# Varying a minibinder against a GCN5-related N-acetyltransferase

The surface covered by the binder was made up of the side of a helix, several strands and the loops around them, with aromatic and charged side chains close together. It belongs to the target, a GCN5-related N-acetyltransferase from Spirochaeta thermophila.

Target sequence: MNDLRLTGTVPLTTERLLLRRFTLEDAPAVYETWARDPEVTRFLTWSPHASVEKTRSFLEEAVRGYERDDQLLWAIVLKEPGSLIGSIGARVERAHRRAEIGYCLGRAFWNRGYMTEALREVVRFLFDEVGVVRVQALHFVGNPASGRVMEKAGMRYEGTLRSYLIKDDSAVDVLMYAIVRDARTGT

Starting binder: SPFDFEALDPELRARSRAVMREARKTGDLPEAREKIRALAEEFGVPDWEDLYIYLFFNEYLFPGSN

Structure prediction before any mutation:
């Protein structure tokens, strides 16, 4: 039985946030707000972008990716005053009815509950509208702030995955978090 | 039929992942795209765009850290 409703990246709205598709015009804001900032990328698998041209190249691929309905990527926009503040995305694994979340937020916008708010809405969307039974995310060892975001969104710690990712040619341990819903009961 | 990365030649899988790891460091996605196309041709994989899109989402963006 295939329960998934693969919609692609549709707009989502929360109390304070608009989650929309990126456009190429976003490149300067993405670059200045987070993609050039080494403090933002410290616990991410990629290195800060050296120029806005690198950010533009990323957005070209993101825009190409919108043709696929199982590869979701939102710009996070703060409704007031309309600032682009971060990114949240998901890959949907149809065969296993699950999704994995990835996100980052510009440093000026940390510790204001924005990522928790965005994550809760994306989790709701994946369960209620797409129909997955599992949503998961992971973070590097040493990044407990991300673990707190995941917990506040209702995710539970499941384990430490040793040497799971490579950053700058070094293996990194990660913590796996997930939330599950029984597809038979919708709980 | 769905694209199945894990069914590909192990050498292609390893070399294409290495291309994306380098792209994470440099941000040079146009170069990565051309290298993936060339690898797909070398190994006889006709759907190189599907391979590249898979790698962009499953090696460049995901699994990601948060």
């Amino acid at each position: 039985m295939n329960d998934l409703r693969l919609t692609g990246t549709v707009p989502l709205t929360t109390e304070r946030l608009l989650l929309r598709r990126f456009t190429l015009e976003d490149a300067p804001a993405v670059y200045e707000t987070w993609a050039r900032d080494p403090e933002v990328t410290r616990f991410l698998t990629w290195s800060p972008h050296a120029s806005v041209e690198k950010t533009r190249s990323f957005l070209e691929e993101a825009v190409r990716g919108y043709e696929r309905d199982d590869q979701l990527l939102w710009a996070i926009v703060l409704k007031e005053p309309g600032s682009l503040i971060g990114s949240i995305g998901a890959r949907v694994e149809r065969a296993h009815r699950r999704a994995e979340i990835g996100y980052c937020l510009g440093r000026a916008f940390w510790n204001r509950g924005y990522m928790t708010e965005a994550l809760r809405e994306v989790v709701r969307f994946l369960f209620d509208e797409v129909g997955v039974v599992r949503v998961q995310a992971l973070h590097f060892v040493g990044n407990p702030a991300s673990g707190r975001v995941m917990e506040k969104a209702g995710m539970r710690y499941e384990g430490t995955l040793r040497s799971y990712l490579i950053k700058d040619d070094s293996a990194v341990d990660v913590l796996m978090y997930a939330i599950v819903r029984d597809a038979r009961t919708g709980t | 039929s769905p694209f199945d990365f894990e069914a590909l030649d192990p050498e292609l899988r390893a070399r294409s992942r290495a291309v994306m790891r380098e792209a994470r460091k440099t941000g040079d996605l146009p170069e990565a795209r051309e290298k993936i196309r060339a690898l797909a041709e070398e190994f006889g994989v006709p759907d190189w765009e599907d391979l590249y899109i898979y790698l962009f989402f499953n090696e460049y963006l995901f699994p990601g850290s948060n």

All structures and effects on binding described here came from computation, and none was measured. The 66-residue starting binder met the target through three helices and a C-terminal tail. It served as the current lead at the outset, and each design was built on and compared with the lead of the moment.

## Design 1: P30T

With P30T, the binder underperformed in silico. P30, in its second helix, had rested against S57 on the target's helix, whereas threonine only grazed that residue. A looser fit may explain the result, although the β-branched threonine could also have disturbed the binder's helix.

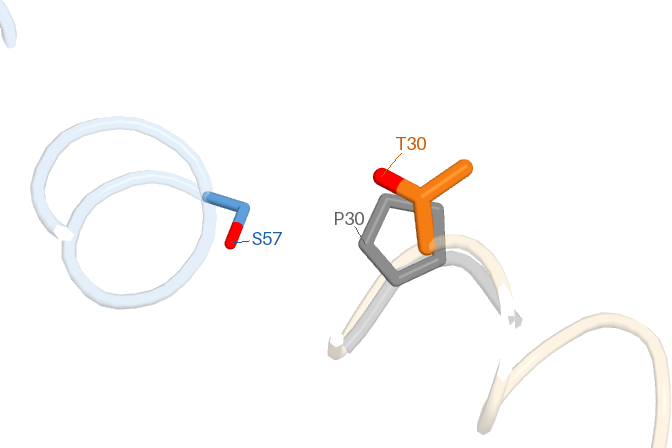
P30T beside target S57, with the old side chain in gray, the new one in orange and target residues in blue. Throughout, dashed lines are the polar contacts of just the one model drawn; only those that persist from model to model count as bonds in the text.

## Design 2: R21A, L29S, F57Y

Combining R21A, L29S and F57Y gave a much poorer predicted binder. In the first helix, alanine lost the contact R21 had made with target I166. In the second, L29 had lain against target S57, F58 and E61, but serine just brushed the latter two. In the third, Y57 stayed against target G65 and Q71 and added a hydrogen bond to the backbone of A62. Lost hydrophobic packing at position 29 was a plausible cause, though no change was tested alone.

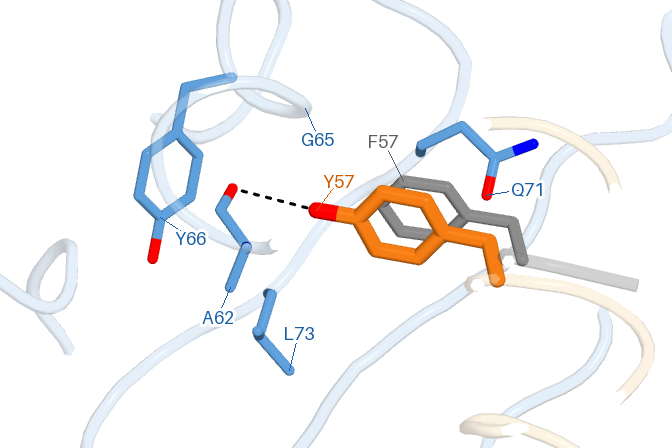
F57Y among target A62, G65, Y66, Q71 and L73.

## Design 3: R24K, F56Y, F62Y

The modelled interface deteriorated sharply with R24K, F56Y and F62Y. K24 preserved arginine's contacts with the target loop from T45 to S47. In the third helix, Y56 remained against target F58 and E61 and hydrogen-bonded to the F58 backbone. In the tail, Y62 bonded to the backbone of target L72 and A90 but left E100, I101 and G102, which phenylalanine had covered. Burying a hydroxyl costs it its contact with water, and the new bonds may not have repaid that cost.

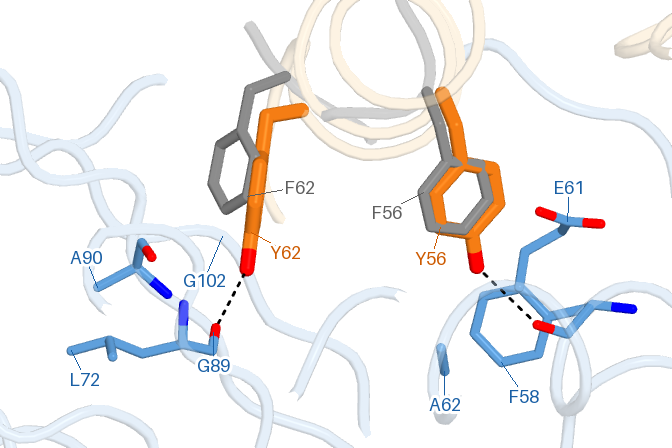
F62Y and F56Y with target F58, E61, A62, L72, G89, A90 and G102.

## Design 4: G27F, Y52R, F62Y

For G27F, Y52R and F62Y together, the predicted effect was negative. Binder loop residue G27 had hardly reached target K54, while phenylalanine spread across W46, S47, H49 and K54. In the third helix, R52 replaced tyrosine's hydrogen bond to target E61 with a salt bridge, but sat near the positively charged R64. Y62 again withdrew from target residues 100 to 102. Charge repulsion, the displaced ring or the loss of a flexible glycine might each have outweighed the added contacts.

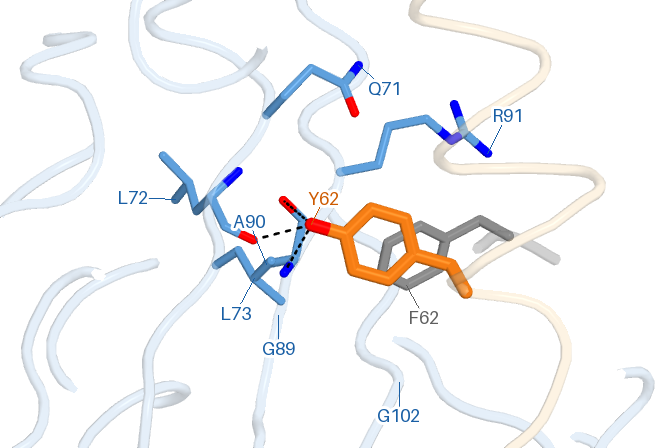
F62Y near target Q71, L72, L73, G89, A90, R91 and G102.

## Design 5: L29N, Y60I, F62E

The design carrying L29N, Y60I and F62E was expected to be a far weaker binder. It could not be placed reliably on the target, so its contacts were unknown. Binder L29 and Y60 had both leaned on target F58, and F62 had lain near the acidic E100. Thinning the hydrophobic cover while bringing in a negative charge may have been too much at once.

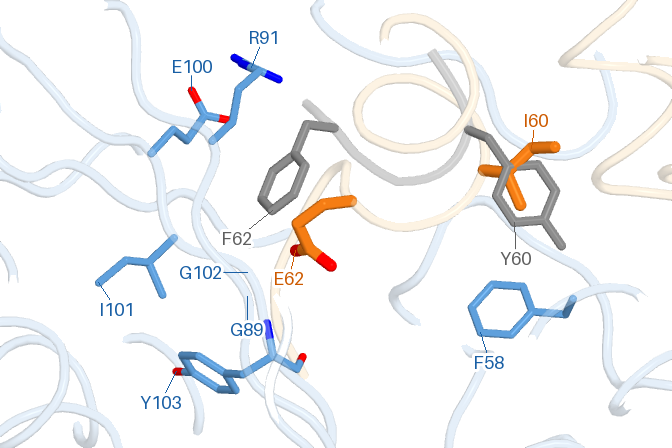
F62E and Y60I with target F58, G89, R91 and E100 to Y103.

## Design 6: N66R

N66R left predicted binding essentially unchanged. The binder's terminal asparagine had made hydrogen bonds to target I101, Y103, L138, N143 and S146. Arginine kept bonds to Y103 and N143, reached the E39 backbone, and lay along V40, F43, L44 and W110. The end of the tail apparently had more than one comparable way to settle.

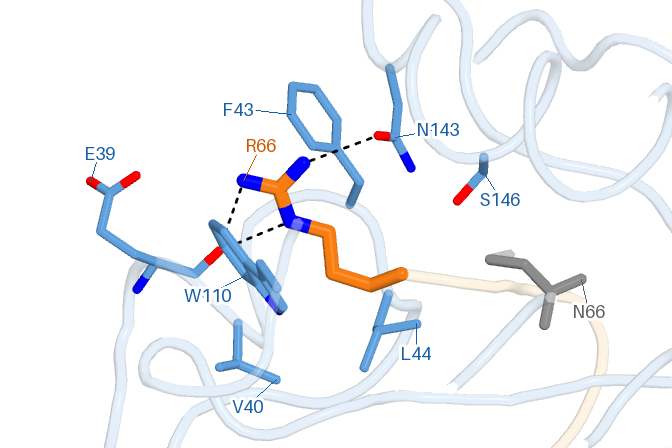
N66R with target E39, V40, F43, L44, W110, N143 and S146.

## Design 7: R24D

R24D made a poorer predicted binder. R24, in the first helix, had stretched over target T45 and W46, with its backbone bonded to that of S47. Aspartate gained a salt bridge to target K54 and hydrogen-bonded to S47, but lost T45, and the binder shifted on the target. The short side chain probably could not replace arginine's reach along this loop, despite the new charge pair.

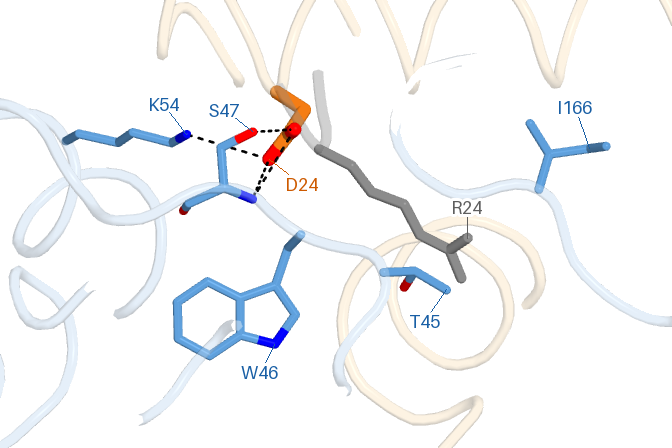
R24D with target T45, W46, S47, K54 and I166.

## Design 8: P30Q, N58D, S65L

Together, P30Q, N58D and S65L underperformed in silico. Q30 lost proline's contact with target S57. In the third helix, D58 turned a hydrogen bond with target R91 into a salt bridge. In the tail, L65 touched target G102 but gave up serine's hydrogen bonds to the backbone of F43 and F140. The losses may have outweighed the salt bridge, but the individual effects could not be separated.

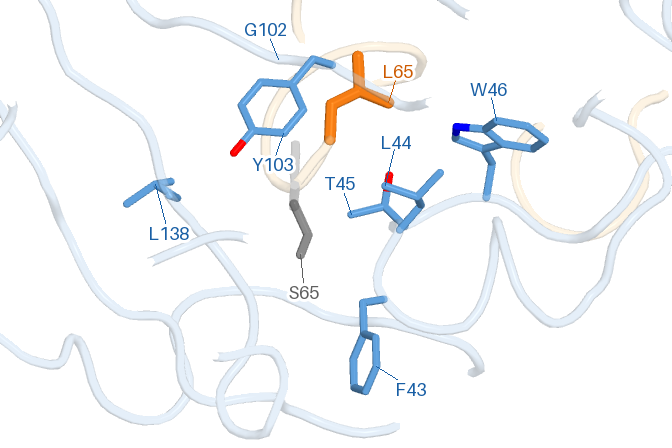
S65L among target F43 to W46, G102, Y103 and L138.

## Design 9: R24E, R33K, S65H

The predicted effect of R24E, R33K and S65H was strongly negative. E24 still lay against target T45 and W46, and K33, in the second helix, kept the salt bridge to target E61. H65 lost serine's hydrogen bonds and only skimmed target L44, Y103 and L138. These modest differences did not readily explain so large a drop, though an acid at position 24 had also fared poorly in design 7.

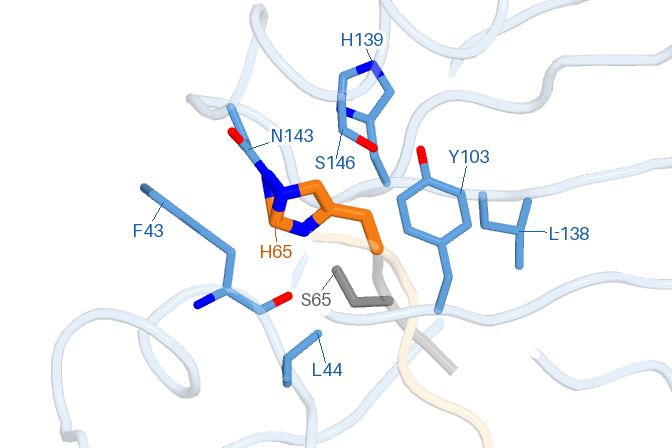
S65H with target F43, L44, Y103, L138, H139, N143 and S146.

## Design 10: S65Y

S65Y performed about as well as the current lead in silico. Tyrosine exchanged serine's bonds to target F43 and F140 for one to S87, and settled against G102, Y103 and C104. This suggested that the serine's bonds were replaceable and that the tail could accommodate a large residue here.

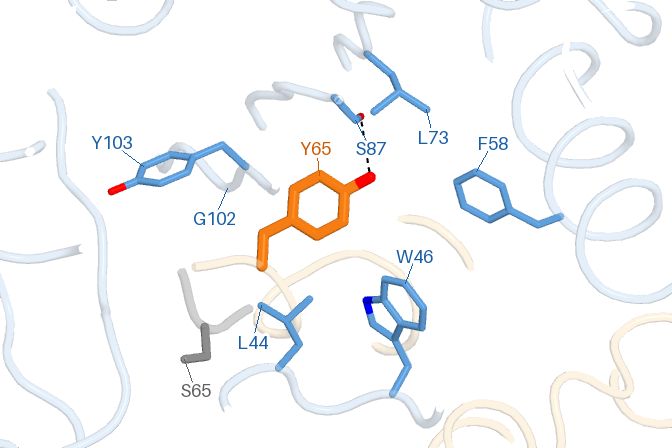
S65Y with target L44, W46, F58, L73, S87, G102 and Y103.

## Design 11: Y52V

With Y52V, the modelled interface improved. Y52 had pressed against target E61 and hydrogen-bonded to it, whereas valine made only glancing contact. Elsewhere, binder F56 gained contact with target A62, F57 moved from G65 to L72, and Y60 formed a hydrogen bond to H49. Removing the bulky ring may have let the third helix seat better, which would make tyrosine's hydrogen bond less valuable than it looked. This design became the current lead.

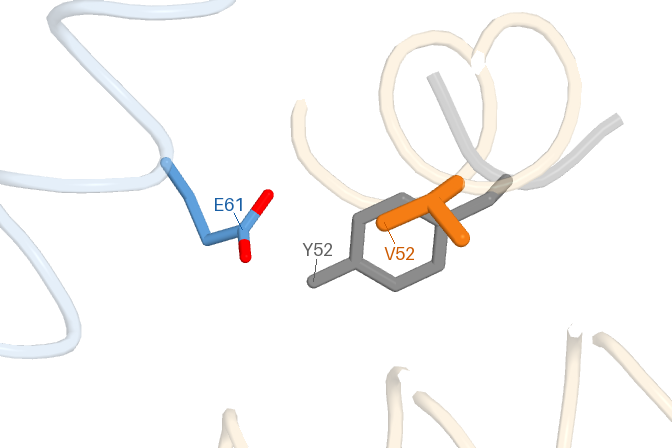
Y52V beside target E61.

## Design 12: F62Q

F62Q, added to the Y52V lead, had a roughly neutral predicted effect. Binder F62 had covered target strand residues G89 to R91 and E100 to G102, yet glutamine held no lasting contact. The third helix may have compensated, as its residues 57, 58 and 60 gained contacts with target G65, R91 and T45, respectively. For all its contacts, the ring seemed dispensable in this background.

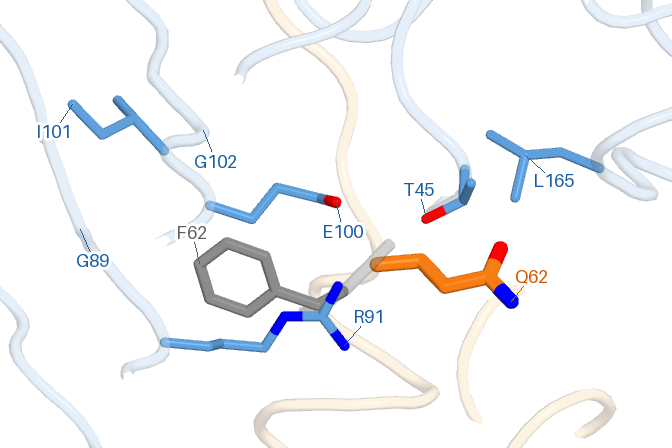
F62Q with target T45, G89, R91, E100, I101, G102 and L165.

## Design 13: F56L, Y60E, F62D

F56L, Y60E and F62D produced a much poorer predicted binder, for which no dependable placement emerged. In the current lead, binder F56 had contacted target F58, E61 and A62, while Y60 had touched W46 and F58 and bonded to H49. Since the ring at position 62 could be spared, likelier causes were the loss of both aromatics around target F58 or the new negative charges, one of them at the position facing target E100.

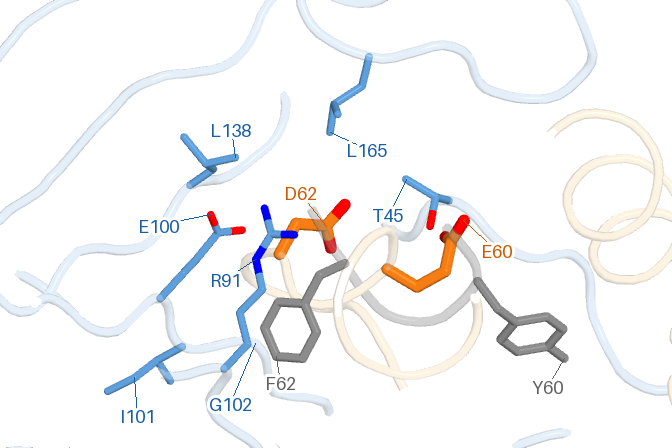
F62D and Y60E, laid onto the earlier design's pose, with target T45, R91, E100, I101, G102, L138 and L165.

## Design 14: P63A

Predicted binding stayed about level with P63A. In the binder's tail, alanine retained proline's contact with target L165 and added one with T45. A small nonpolar side chain seemed sufficient, with no evident need for proline's rigidity.

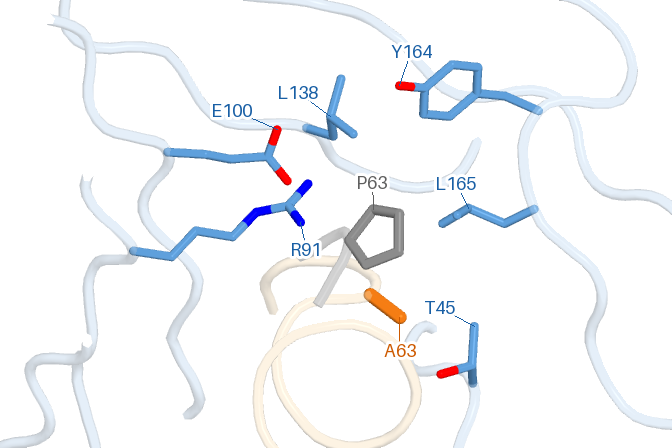
P63A with target T45, R91, E100, L138, Y164 and L165.

## Design 15: P30A, F57L, S65G

With P30A, F57L and S65G, the binder outperformed the current lead in silico. A30 only brushed target S57, but the backbone of binder G27 and L29 now hydrogen-bonded to that serine, and D28 met target K54. L57 lay against target D70, Q71 and R91, where phenylalanine had contacted Q71, L72 and L73. G65 left target Y103 and lightly touched L44 and T45.

Smaller side chains may have allowed a closer fit. Threonine had also loosened the contact at position 30 but fared worse, so any benefit of alanine would rest on more than removing proline, perhaps on its small size and helix preference. No single change could be credited, and all three were carried forward.

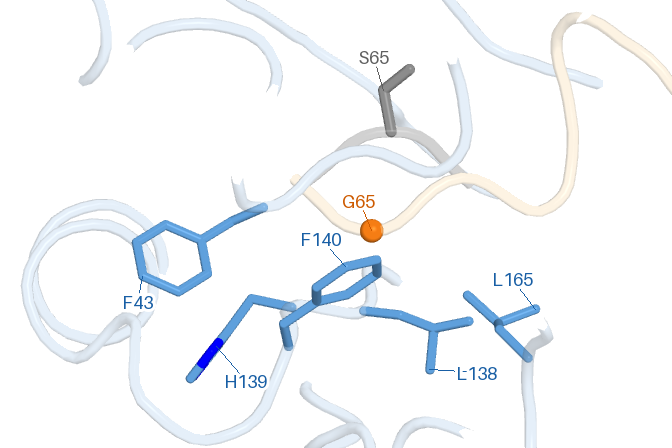
S65G, with the old binder laid onto the new pose, near target F43, L138, H139, F140 and L165.

## The resulting binder

Design 15 was the best overall, carrying P30A, Y52V, F57L and S65G. It was expected to be a far stronger binder than the start, and its interface was modelled with confidence.

Final binder: SPFDFEALDPELRARSRAVMREARKTGDLAEAREKIRALAEEFGVPDWEDLVIYLFLNEYLFPGGN

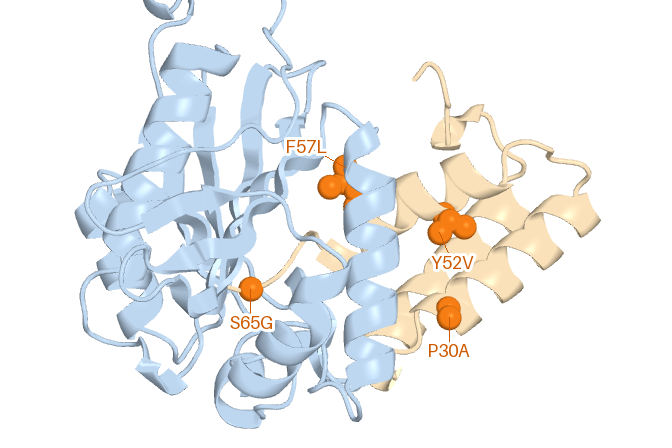
The final complex, with the target in pale blue, the binder in pale orange and the side chains that differ from the start as orange spheres.

## What this target wants from a binder

The predictions favored a hydrophobic cluster around target F58, supplied by binder L29, F56, Y60 and L61. Every design that altered position 29, 56 or 60 fared much worse, although always with other changes present. Arginine was favored over aspartate at position 24, along target T45 and W46. Around this core, the final model paired binder K25, D28 and R33 with target D169, K54 and E61, and binder N58 with target R91, though the worth of each pair was not isolated.

The models also favored less bulk at certain positions: valine at 52, facing target E61, and, as a group, alanine at 30, leucine at 57 and glycine at 65. The tail was more forgiving, accepting Q62, A63, Y65 or R66 individually with little predicted effect.

The predictions argued against threonine at 30 and aspartate at 24 and, less directly, against polar residues at 29, tyrosine or acids at 62, and stripping the aromatic rings from around target F58. An extra hydrogen bond or salt bridge was no guarantee of better predicted binding.